Mutations in a nanobody against a Saccharibacillus ImmA/IrrE family metallo-endopeptidase

The starting design was a 120-residue nanobody (VHH) that set all three CDR loops against a mostly helical surface of an ImmA/IrrE family metallo-endopeptidase from Saccharibacillus. All structures and binding outcomes here were computed, not measured in an assay.

Target sequence: MNRILIERTINDVLTRSNSQIEVVLEHLFPGKRLIGGKYNLDENRITLYLGVLEQQCKLLFDSLEPFEEYVRVVLAHELGHAHDPELDYLSERLVNIRGKLSRTRVSLRLEENAWRYADDLLRRENPAIFDTIMGYSLSGYYELLPEYAHYAESAATTA

Starting design: QVQLVESGGGMVQPGGSLRLSCAASGFRIRLFVMSWVRRAPGKGPEWVSSILVSMGVELYADSVKGRFTISRDNAKNTLYLQMNSLKPEDTALYYCAKSHLLNLGDMDDWGQGTQVTVSS

Structure prediction before any mutation:
């Protein structure tokens, strides 16, 4: 992992989005999830877990060759959360919603909002990598929701 | 509804082997990152192994590399963990979990766990 290259990639994306959001680099997210990036609404901060991002990149591409682009895409996605005017509202709804399907629908809306922003920000300069990451990110939500069953099959096939 | 049911745990002597299974229902494991996580008594969760099922790429914690093998059977919608050369420090409750590749606010599902006890 080239730390200088990754920091330059982060600065490039932040400049492109005209963002003043703090980005913090960590190595691992402890415990039970493979979380590569996280936006903290209260602190207006994105944390990127570089060790987890490496694991995700290896899982998806069987290589670290695309790692710089992987970080770029994940950061753009997290910036999408940071710039989502619905984030506060939808996050509060998640605290109060009890049904698994209803919670999954709200989570999907949050993710689709973030991916729409990332798509616009990056203009898919490398569409094969971008579409692969987005496809795997979203296909799990489509799989869990009965109204999207055909999308889940289609998304998995395309990826 | 999503369910994960682990099985195959038990008591075994050091150097022994066990094969854990995780039967999944309510979703196709092929579309997710599937993981094994363990919790030893009085300790927090420790990641063991993951697979992005559709790609077949496997990752392992350093403490289990060469001894444990993650695998799956997509037709049975089942995840496995083959554990060889078991050590007392492998004693833990083993859970399988599913996760999305990139998730903010995602509720990962866990099974109830299956106990592995390695003692002489």
């Amino acid at each position: 992992m080239n730390r200088i290259l990754i920091e330059r990639t982060i600065n490039d994306v932040l400049t492109r989005s005209n963002s003043q959001i703090e980005v913090v680099l960590e190595h691992l997210f402890p415990g039970k999830r493979l979380i590569g990036g996280k936006y903290n609404l209260d602190e207006n901060r994105i944390t990127l877990y570089l060790g987890v991002l490496e694991q995700q990149c290896k899982l998806l591409f069987d290589s670290l060759e695309p790692f710089e682009e992987y970080v770029r895409v994940v950061l753009a996605h997290e910036l999408g959360h940071a710039h989502d005017p619905e984030l506060d509202y939808l996050s509060e709804r998640l605290v109060n919603i009890r049904g698994k399907l209803s919670r999954t629908r709200v989570s999907l809306r949050l993710e689709e909002n973030a991916w729409r922003y990332a798509d616009d920000l990056l203009r898919r300069e490398n569409p094969a990598i971008f579409d692969t990451i987005m496809g795997y990110s979203l296909s799990g939500y489509y799989e869990l929701l009965p109204e999207y069953a055909h999308y889940a099959e289609s998304a998995a096939t395309t990826a | 509804q999503v369910q994960l049911v682990e099985s195959g745990g038990g008591m075994v002597q050091p150097g022994g082997s066990l094969r854990l299974s995780c039967a999944a229902s309510g979703f196709r494991i092929r579309l997710f990152v599937m993981s094994w996580v363990r919790r030893a008594p009085g300790k927090g969760p420790e990641w063991v192994s993951s697979i992005l099922v559709s790609m077949g790429v496997e990752l392992y914690a350093d403490s289990v590399k060469g001894r444990f093998t993650i695998s799956r059977d997509n037709a049975k919608n089942t995840l496995y963990l083959q554990m060889n050369s078991l050590k007392p420090e492998d004693t833990a409750l083993y859970y399988c979990a599913k996760s999305h590749l990139l998730n903010l606010g995602d509720m990962d599902d866990w099974g109830q766990g299956t106990q592995v006890t390695v003692s002489s």

Residues are numbered sequentially along each chain, not by an antibody scheme. In CDR1, Arg28, Leu31 and Phe32 gathered around target Glu143. In CDR2, Leu52, Val57 and the binder's own Leu59 surrounded target Leu59. CDR3 placed Leu101 against target Gln56, Leu60 and Tyr136, and Leu102 against target Trp115, Ile133 and Ser137, while its Asp108 and Asp109 formed salt bridges with target Arg33 and Lys100, respectively.

The first trial evaluated V57L in CDR2, and this binder was predicted to bind far more weakly than the start. Val57 had rested against target Leu59 and Asp62. The longer leucine may have crowded that spot, but the variant could not be placed reliably enough to tell.

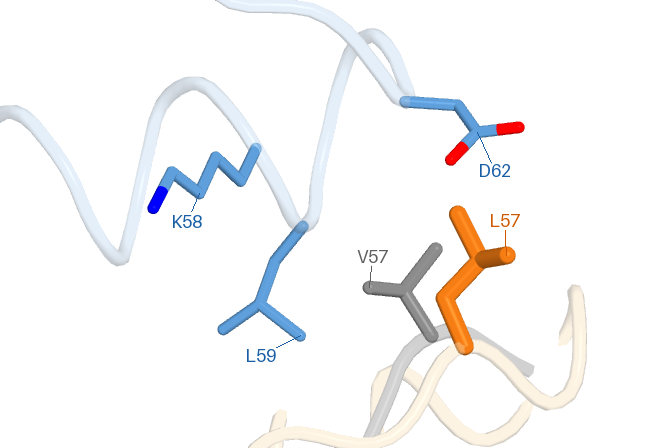
V57L beside target Lys58, Leu59 and Asp62, with the old side chain gray, the new one orange and target residues blue. In every panel, a dashed line is a polar contact in that particular model; the text goes by what most predictions agree on, which may be fewer bonds.

F32T in CDR1 appeared to impair predicted binding. Phe32 had covered target Gly140, Glu143 and Leu144, and the threonine variant had no dependable modelled position. A glycine leaves a flat patch on a helix that suits an aromatic ring, and threonine was probably too small to cover it.

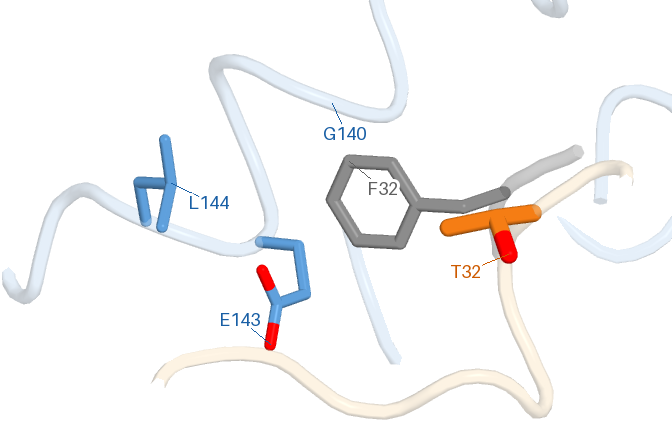
F32T with target Gly140, Glu143 and Leu144.

Against the target, the R30W variant was predicted to perform far worse than the start. Arg30 in CDR1 had made no consistent contact with the target, and the tryptophan variant's placement was uncertain, so the contacts did not explain the loss.

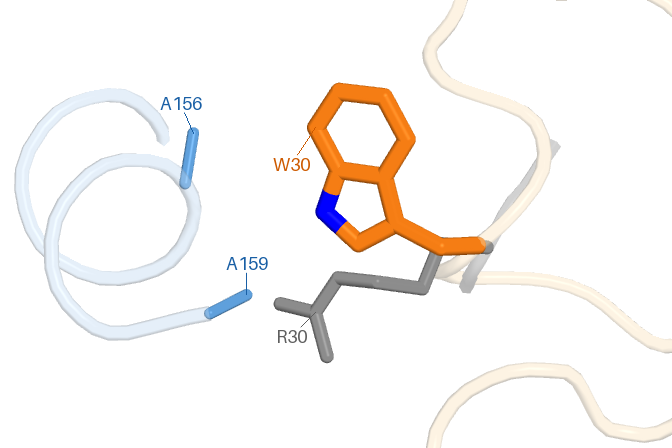
R30W with target Ala156 and Ala159.

Engineered into the starting design, the V57N mutation greatly tightened predicted binding, and the variant became the current lead. Asn57 kept valine's contacts with target Leu59 and Asp62 and added a hydrogen bond to the backbone of that leucine. In CDR3, Gly105 also gained a backbone-to-backbone bond with target Leu34. Since the similarly sized leucine had fared badly here, the polar amide was the likely advantage.

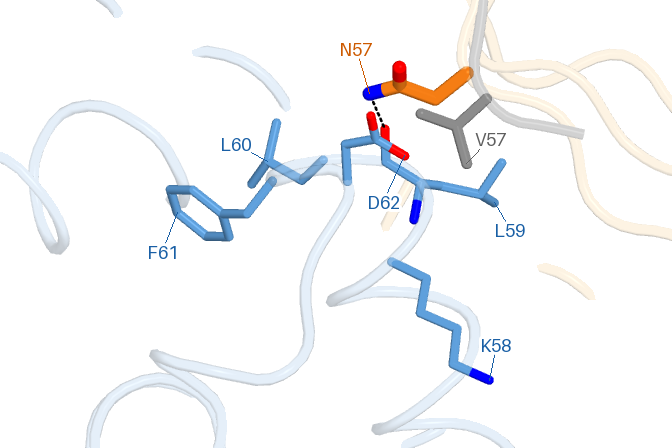
V57N with target Leu59, Leu60, Phe61 and Asp62.

Introducing L102R in CDR3 lowered predicted binding. In the current lead, Leu102 lay against target His77, Trp115 and Ser137. Arginine hydrogen-bonded to His77 and formed salt bridges with target Glu78 and Glu111, but left Trp115 and Ser137. Elsewhere, binder Ser54 gained a bond to target Tyr136, while Gly105 lost its bond to target Leu34. The new polar contacts may not have repaid the cost of burying a charge and giving up hydrophobic contact.

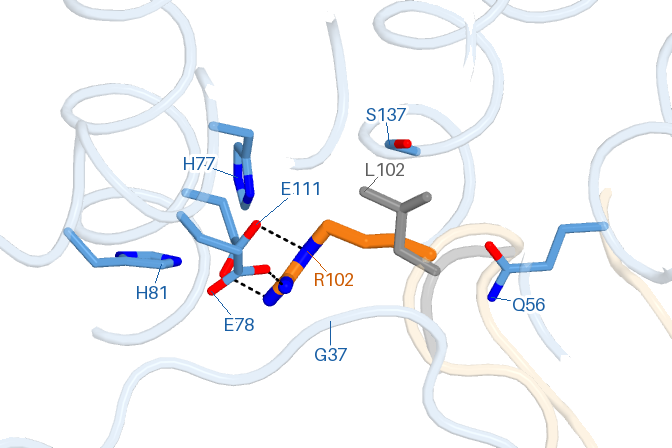
L102R with target Gln56, His77, Glu78 and Glu111.

The next trial evaluated M55L in CDR2, and this binder was predicted to bind more strongly than the current lead. Met55 had touched only target Tyr136, whereas leucine reached target Leu60 as well. Its branched, less flexible side chain probably fitted better between the two hydrophobic residues. M55L was carried forward alongside V57N.

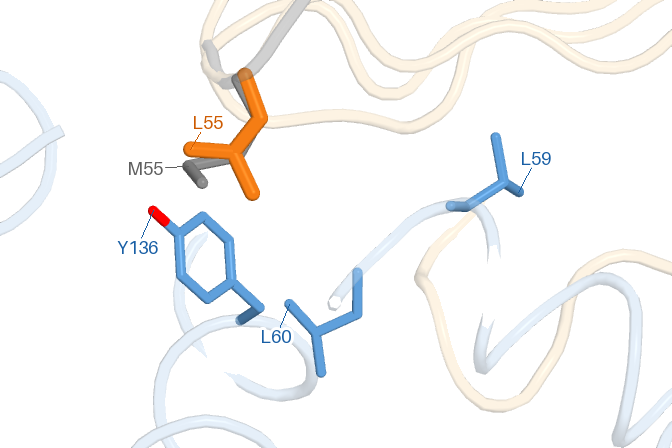
M55L with target Leu59, Leu60 and Tyr136.

L59F in CDR2 appeared to weaken modelled binding and was set aside. The binder's Leu59 had lain along target Gln55, Lys58 and Leu59. Phenylalanine kept the first two but lost the target leucine, suggesting that the rigid ring followed this helix less closely.

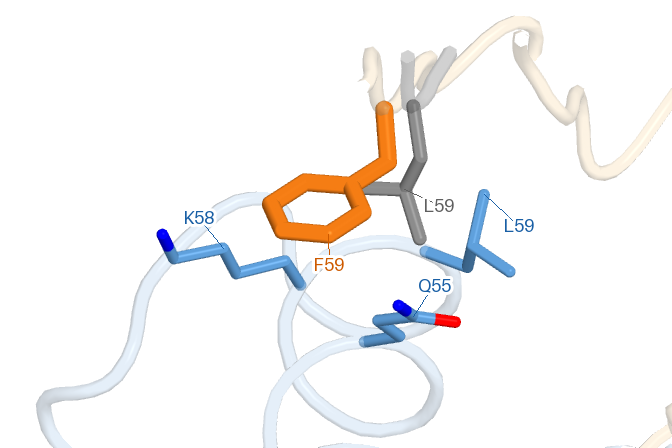
L59F with target Gln55, Lys58 and Leu59.

The L31Y variant was predicted to perform better than the current lead, and replaced it. Leu31 in CDR1 had touched target Glu143, Ala155 and Ala156. Tyrosine spread across target Ser139, Glu143, Ala152, Glu153 and Ala156, and its backbone hydrogen-bonded to Ser139. Binder Lys98 gained contact with target Leu144, although a few contacts elsewhere went, including the salt bridge from Arg28 to target Glu153. This partly polar patch may prefer a residue with some polarity of its own.

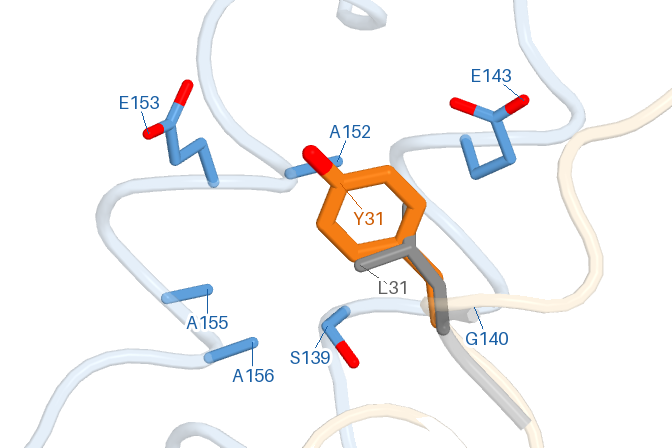
L31Y with target Ser139, Glu143, Ala152, Glu153 and Ala156.

Built into the current lead, the R28K mutation in CDR1 preserved predicted binding but was not kept. Lysine still touched target Glu143 and bonded to it through the binder backbone. The salt bridge to that glutamate disappeared, as did the contact between binder Lys98 and target Leu144, so neither seemed essential.

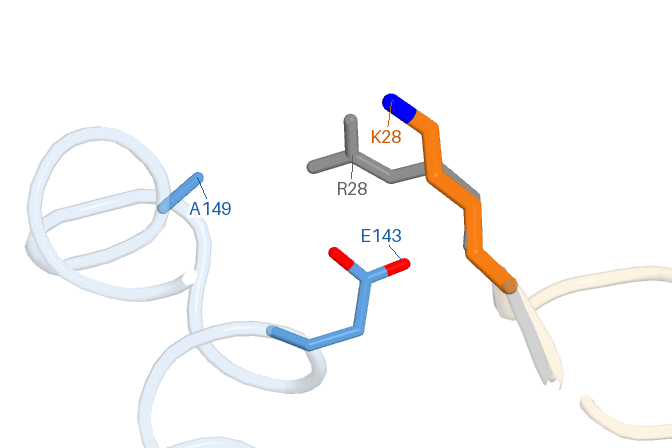
R28K with target Glu143 and Ala149.

Introducing L101I in CDR3 left predicted binding about the same, and leucine stayed. Isoleucine retained the backbone bond to target Gln56 and the contacts with Gln56, Leu60 and Tyr136, adding target Leu59 and Ser137. Binder Tyr31 traded its bond to target Ser139 for one to Glu153. Either aliphatic shape apparently filled this site adequately.

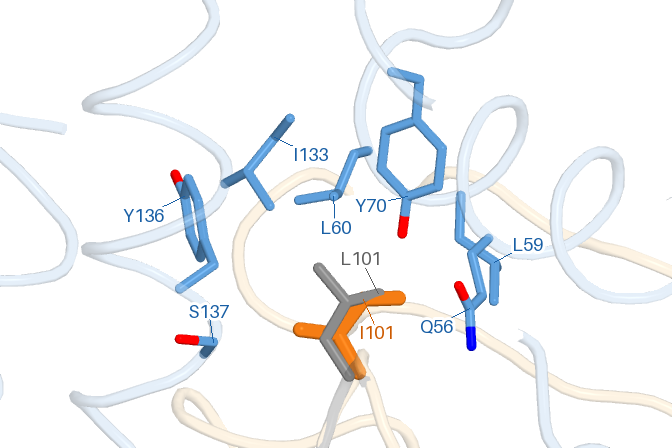
L101I with target Gln56, Leu59, Leu60, Tyr136 and Ser137.

When H100R was evaluated in CDR3, the binder was predicted to bind more weakly than the current lead. His100 had sat against target Gly140 and Tyr141, and arginine held only the tyrosine. As with binder Phe32, a ring may suit the surface over this glycine, and the histidine was retained.

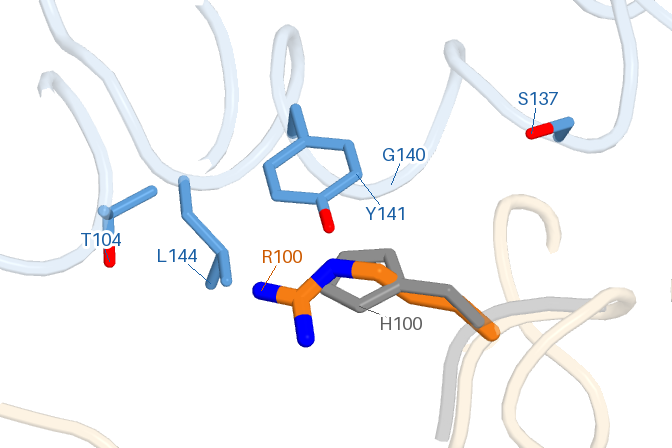
H100R with target Gly140, Tyr141 and Leu144.

L102Y appeared to impair computed binding and was dropped. Tyrosine touched target Val74, His77 and Glu78 and hydrogen-bonded to the latter two, but gave up leucine's contacts with target Trp115 and Ser137. Binder Tyr31 also lost its bond to target Ser139. Both replacements at this CDR3 position had thus gained polar partners while leaving the tryptophan, which suggested that leucine's hydrophobic fit was worth more.

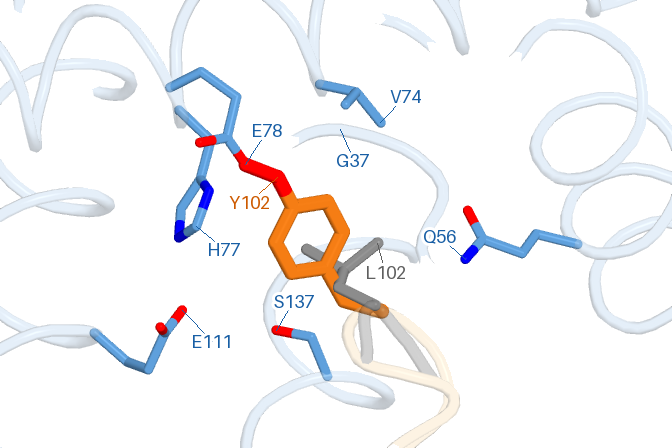
L102Y with target Val74, His77, Glu78 and Ser137.

Against the target, the Y31S variant was predicted to perform on par with the current lead, which kept its tyrosine. Serine lost target Ala152, Glu153 and Ala156, but retained the backbone bond to Ser139 and added hydrogen bonds with target Glu143 and the Gly140 backbone. Binder Asp106 also gained a salt bridge with target Arg33. Bulk therefore seemed unnecessary at this CDR1 position, where local hydrogen bonds could perhaps stand in for the ring's reach.

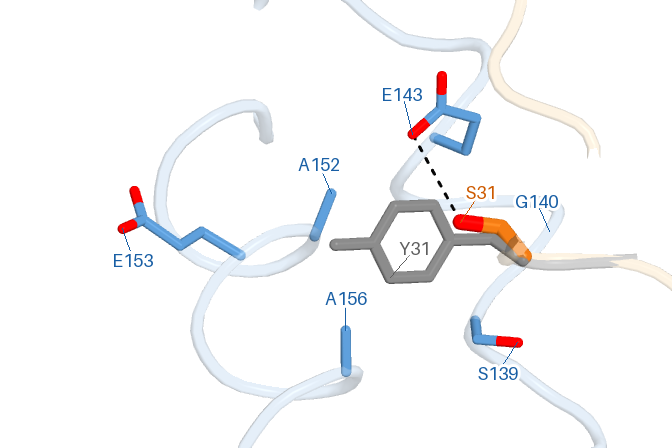
Y31S with target Ser139, Gly140, Glu143 and Glu153.

Engineered into the current lead, the V33G mutation in CDR1 loosened predicted binding drastically. Val33 had touched only target Leu59, yet without it no reliable binding arrangement emerged. Glycine removes that hydrophobic contact and frees the backbone, so it may also have unsettled the neighbouring Phe32.

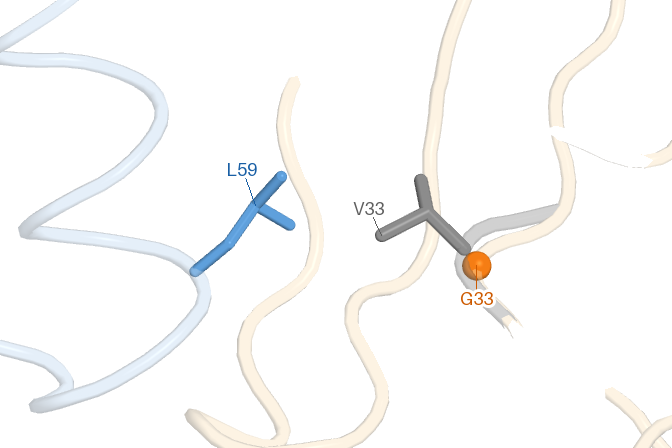
V33G with target Leu59, the variant laid onto the earlier design's pose.

Introducing L59Q in CDR2 left predicted binding intact without displacing the current lead. Glutamine kept target Lys58 and Leu59 but lost Gln55. Binder Val33 also lost touch with target Leu59, while Tyr31 gained a bond to target Glu153. Taken with L59F, this suggested that reaching the target leucine from this position mattered more than being hydrophobic.

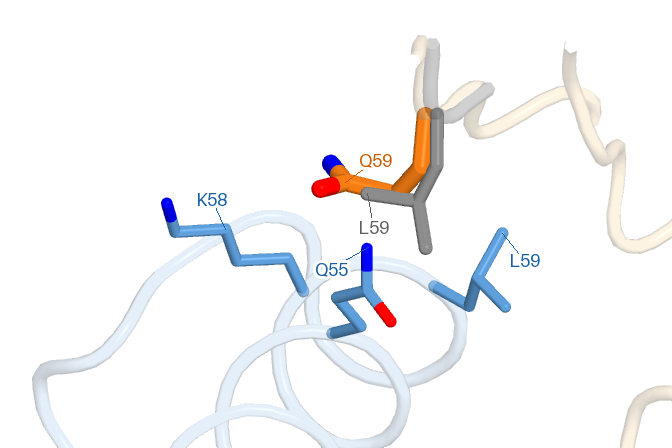
L59Q with target Gln55, Lys58 and Leu59.

L104F was evaluated in CDR3, and this binder was predicted to bind about as strongly as the current lead. Leu104 had touched target Leu34 and Gln56 and paired its backbone with that of Leu34. Phenylalanine lay against target Leu34 and Leu59 without that bond. New hydrophobic contact may have offset the losses, and the mutation was not adopted.

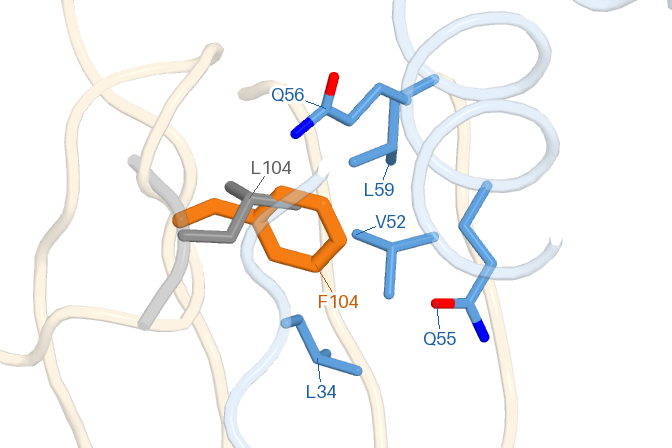
L104F with target Leu34, Gln56 and Leu59.

L52F in CDR2 appeared to have little effect on predicted binding and was not carried forward. Phenylalanine met the same target residues as leucine, namely Leu59, Leu60 and Tyr136, with a few contacts shifting elsewhere. This hydrophobic patch seemed to have room for a ring without rewarding it.

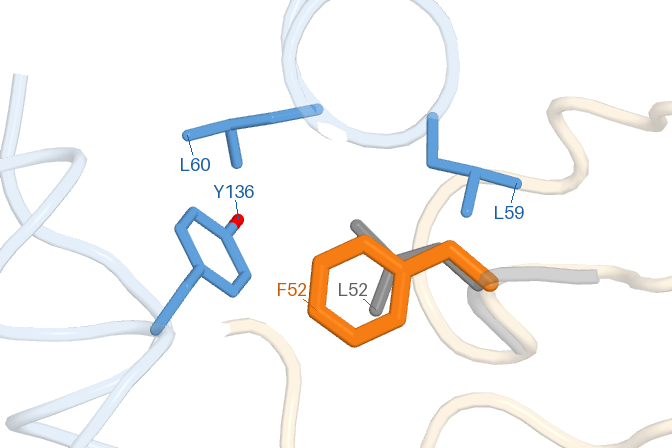
L52F with target Leu59, Leu60 and Tyr136.

The G105I variant performed on par with the current lead in the predictions, and glycine stayed. The backbone of Gly105 in CDR3 had hydrogen-bonded to target Arg33 and Leu34, whereas isoleucine made no lasting contact. Either those bonds contributed little, or a new one between binder Tyr31 and target Glu153 compensated.

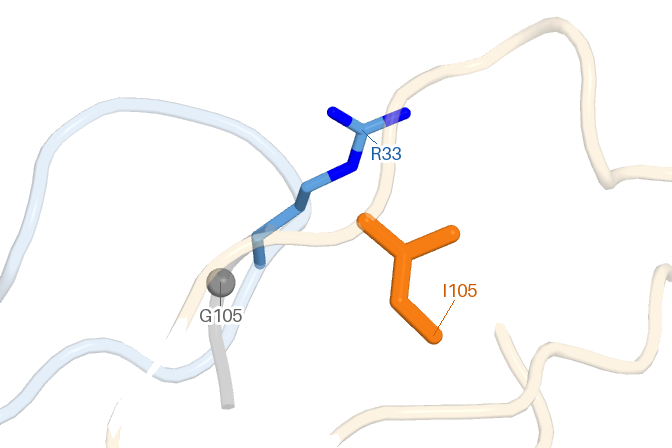
G105I with target Arg33, the old binder laid onto the new pose.

The best design overall carried L31Y, M55L and V57N. It was predicted to bind far better than the start, and its interface was modelled with confidence.

Final design: QVQLVESGGGMVQPGGSLRLSCAASGFRIRYFVMSWVRRAPGKGPEWVSSILVSLGNELYADSVKGRFTISRDNAKNTLYLQMNSLKPEDTALYYCAKSHLLNLGDMDDWGQGTQVTVSS

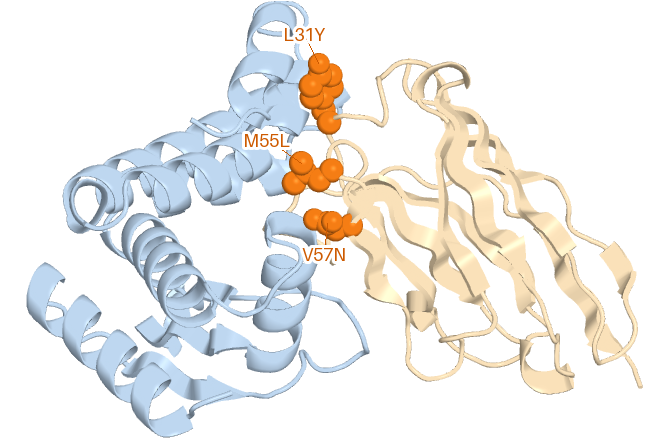
The whole final complex, with the target pale blue, the binder pale orange and the side chains that differ from the start as orange spheres.

Around target Leu59, Leu60 and Tyr136, the predictions favored a hydrophobic cluster on the binder: Val33, leucine or phenylalanine at 52, leucine over methionine at 55, and leucine or isoleucine at 101. At its edge they favored Asn57, whose amide could bond to the target backbone, and leucine or glutamine at binder position 59. Along the target helix from Ser139 to Leu144, they favored the rings of binder Phe32 and His100, with a hydroxyl-bearing tyrosine or serine at 31. Beside target Trp115, they preferred leucine at binder position 102.

The largest predicted losses came from leucine at binder position 57, tryptophan at 30 and glycine at 33. The predictions also argued against threonine at 32, phenylalanine at 59, arginine at 100, and arginine or tyrosine at 102, despite the extra polar contacts made at that last site. Binder positions 28, 104 and 105 each tolerated the one replacement tried, with no predicted gain.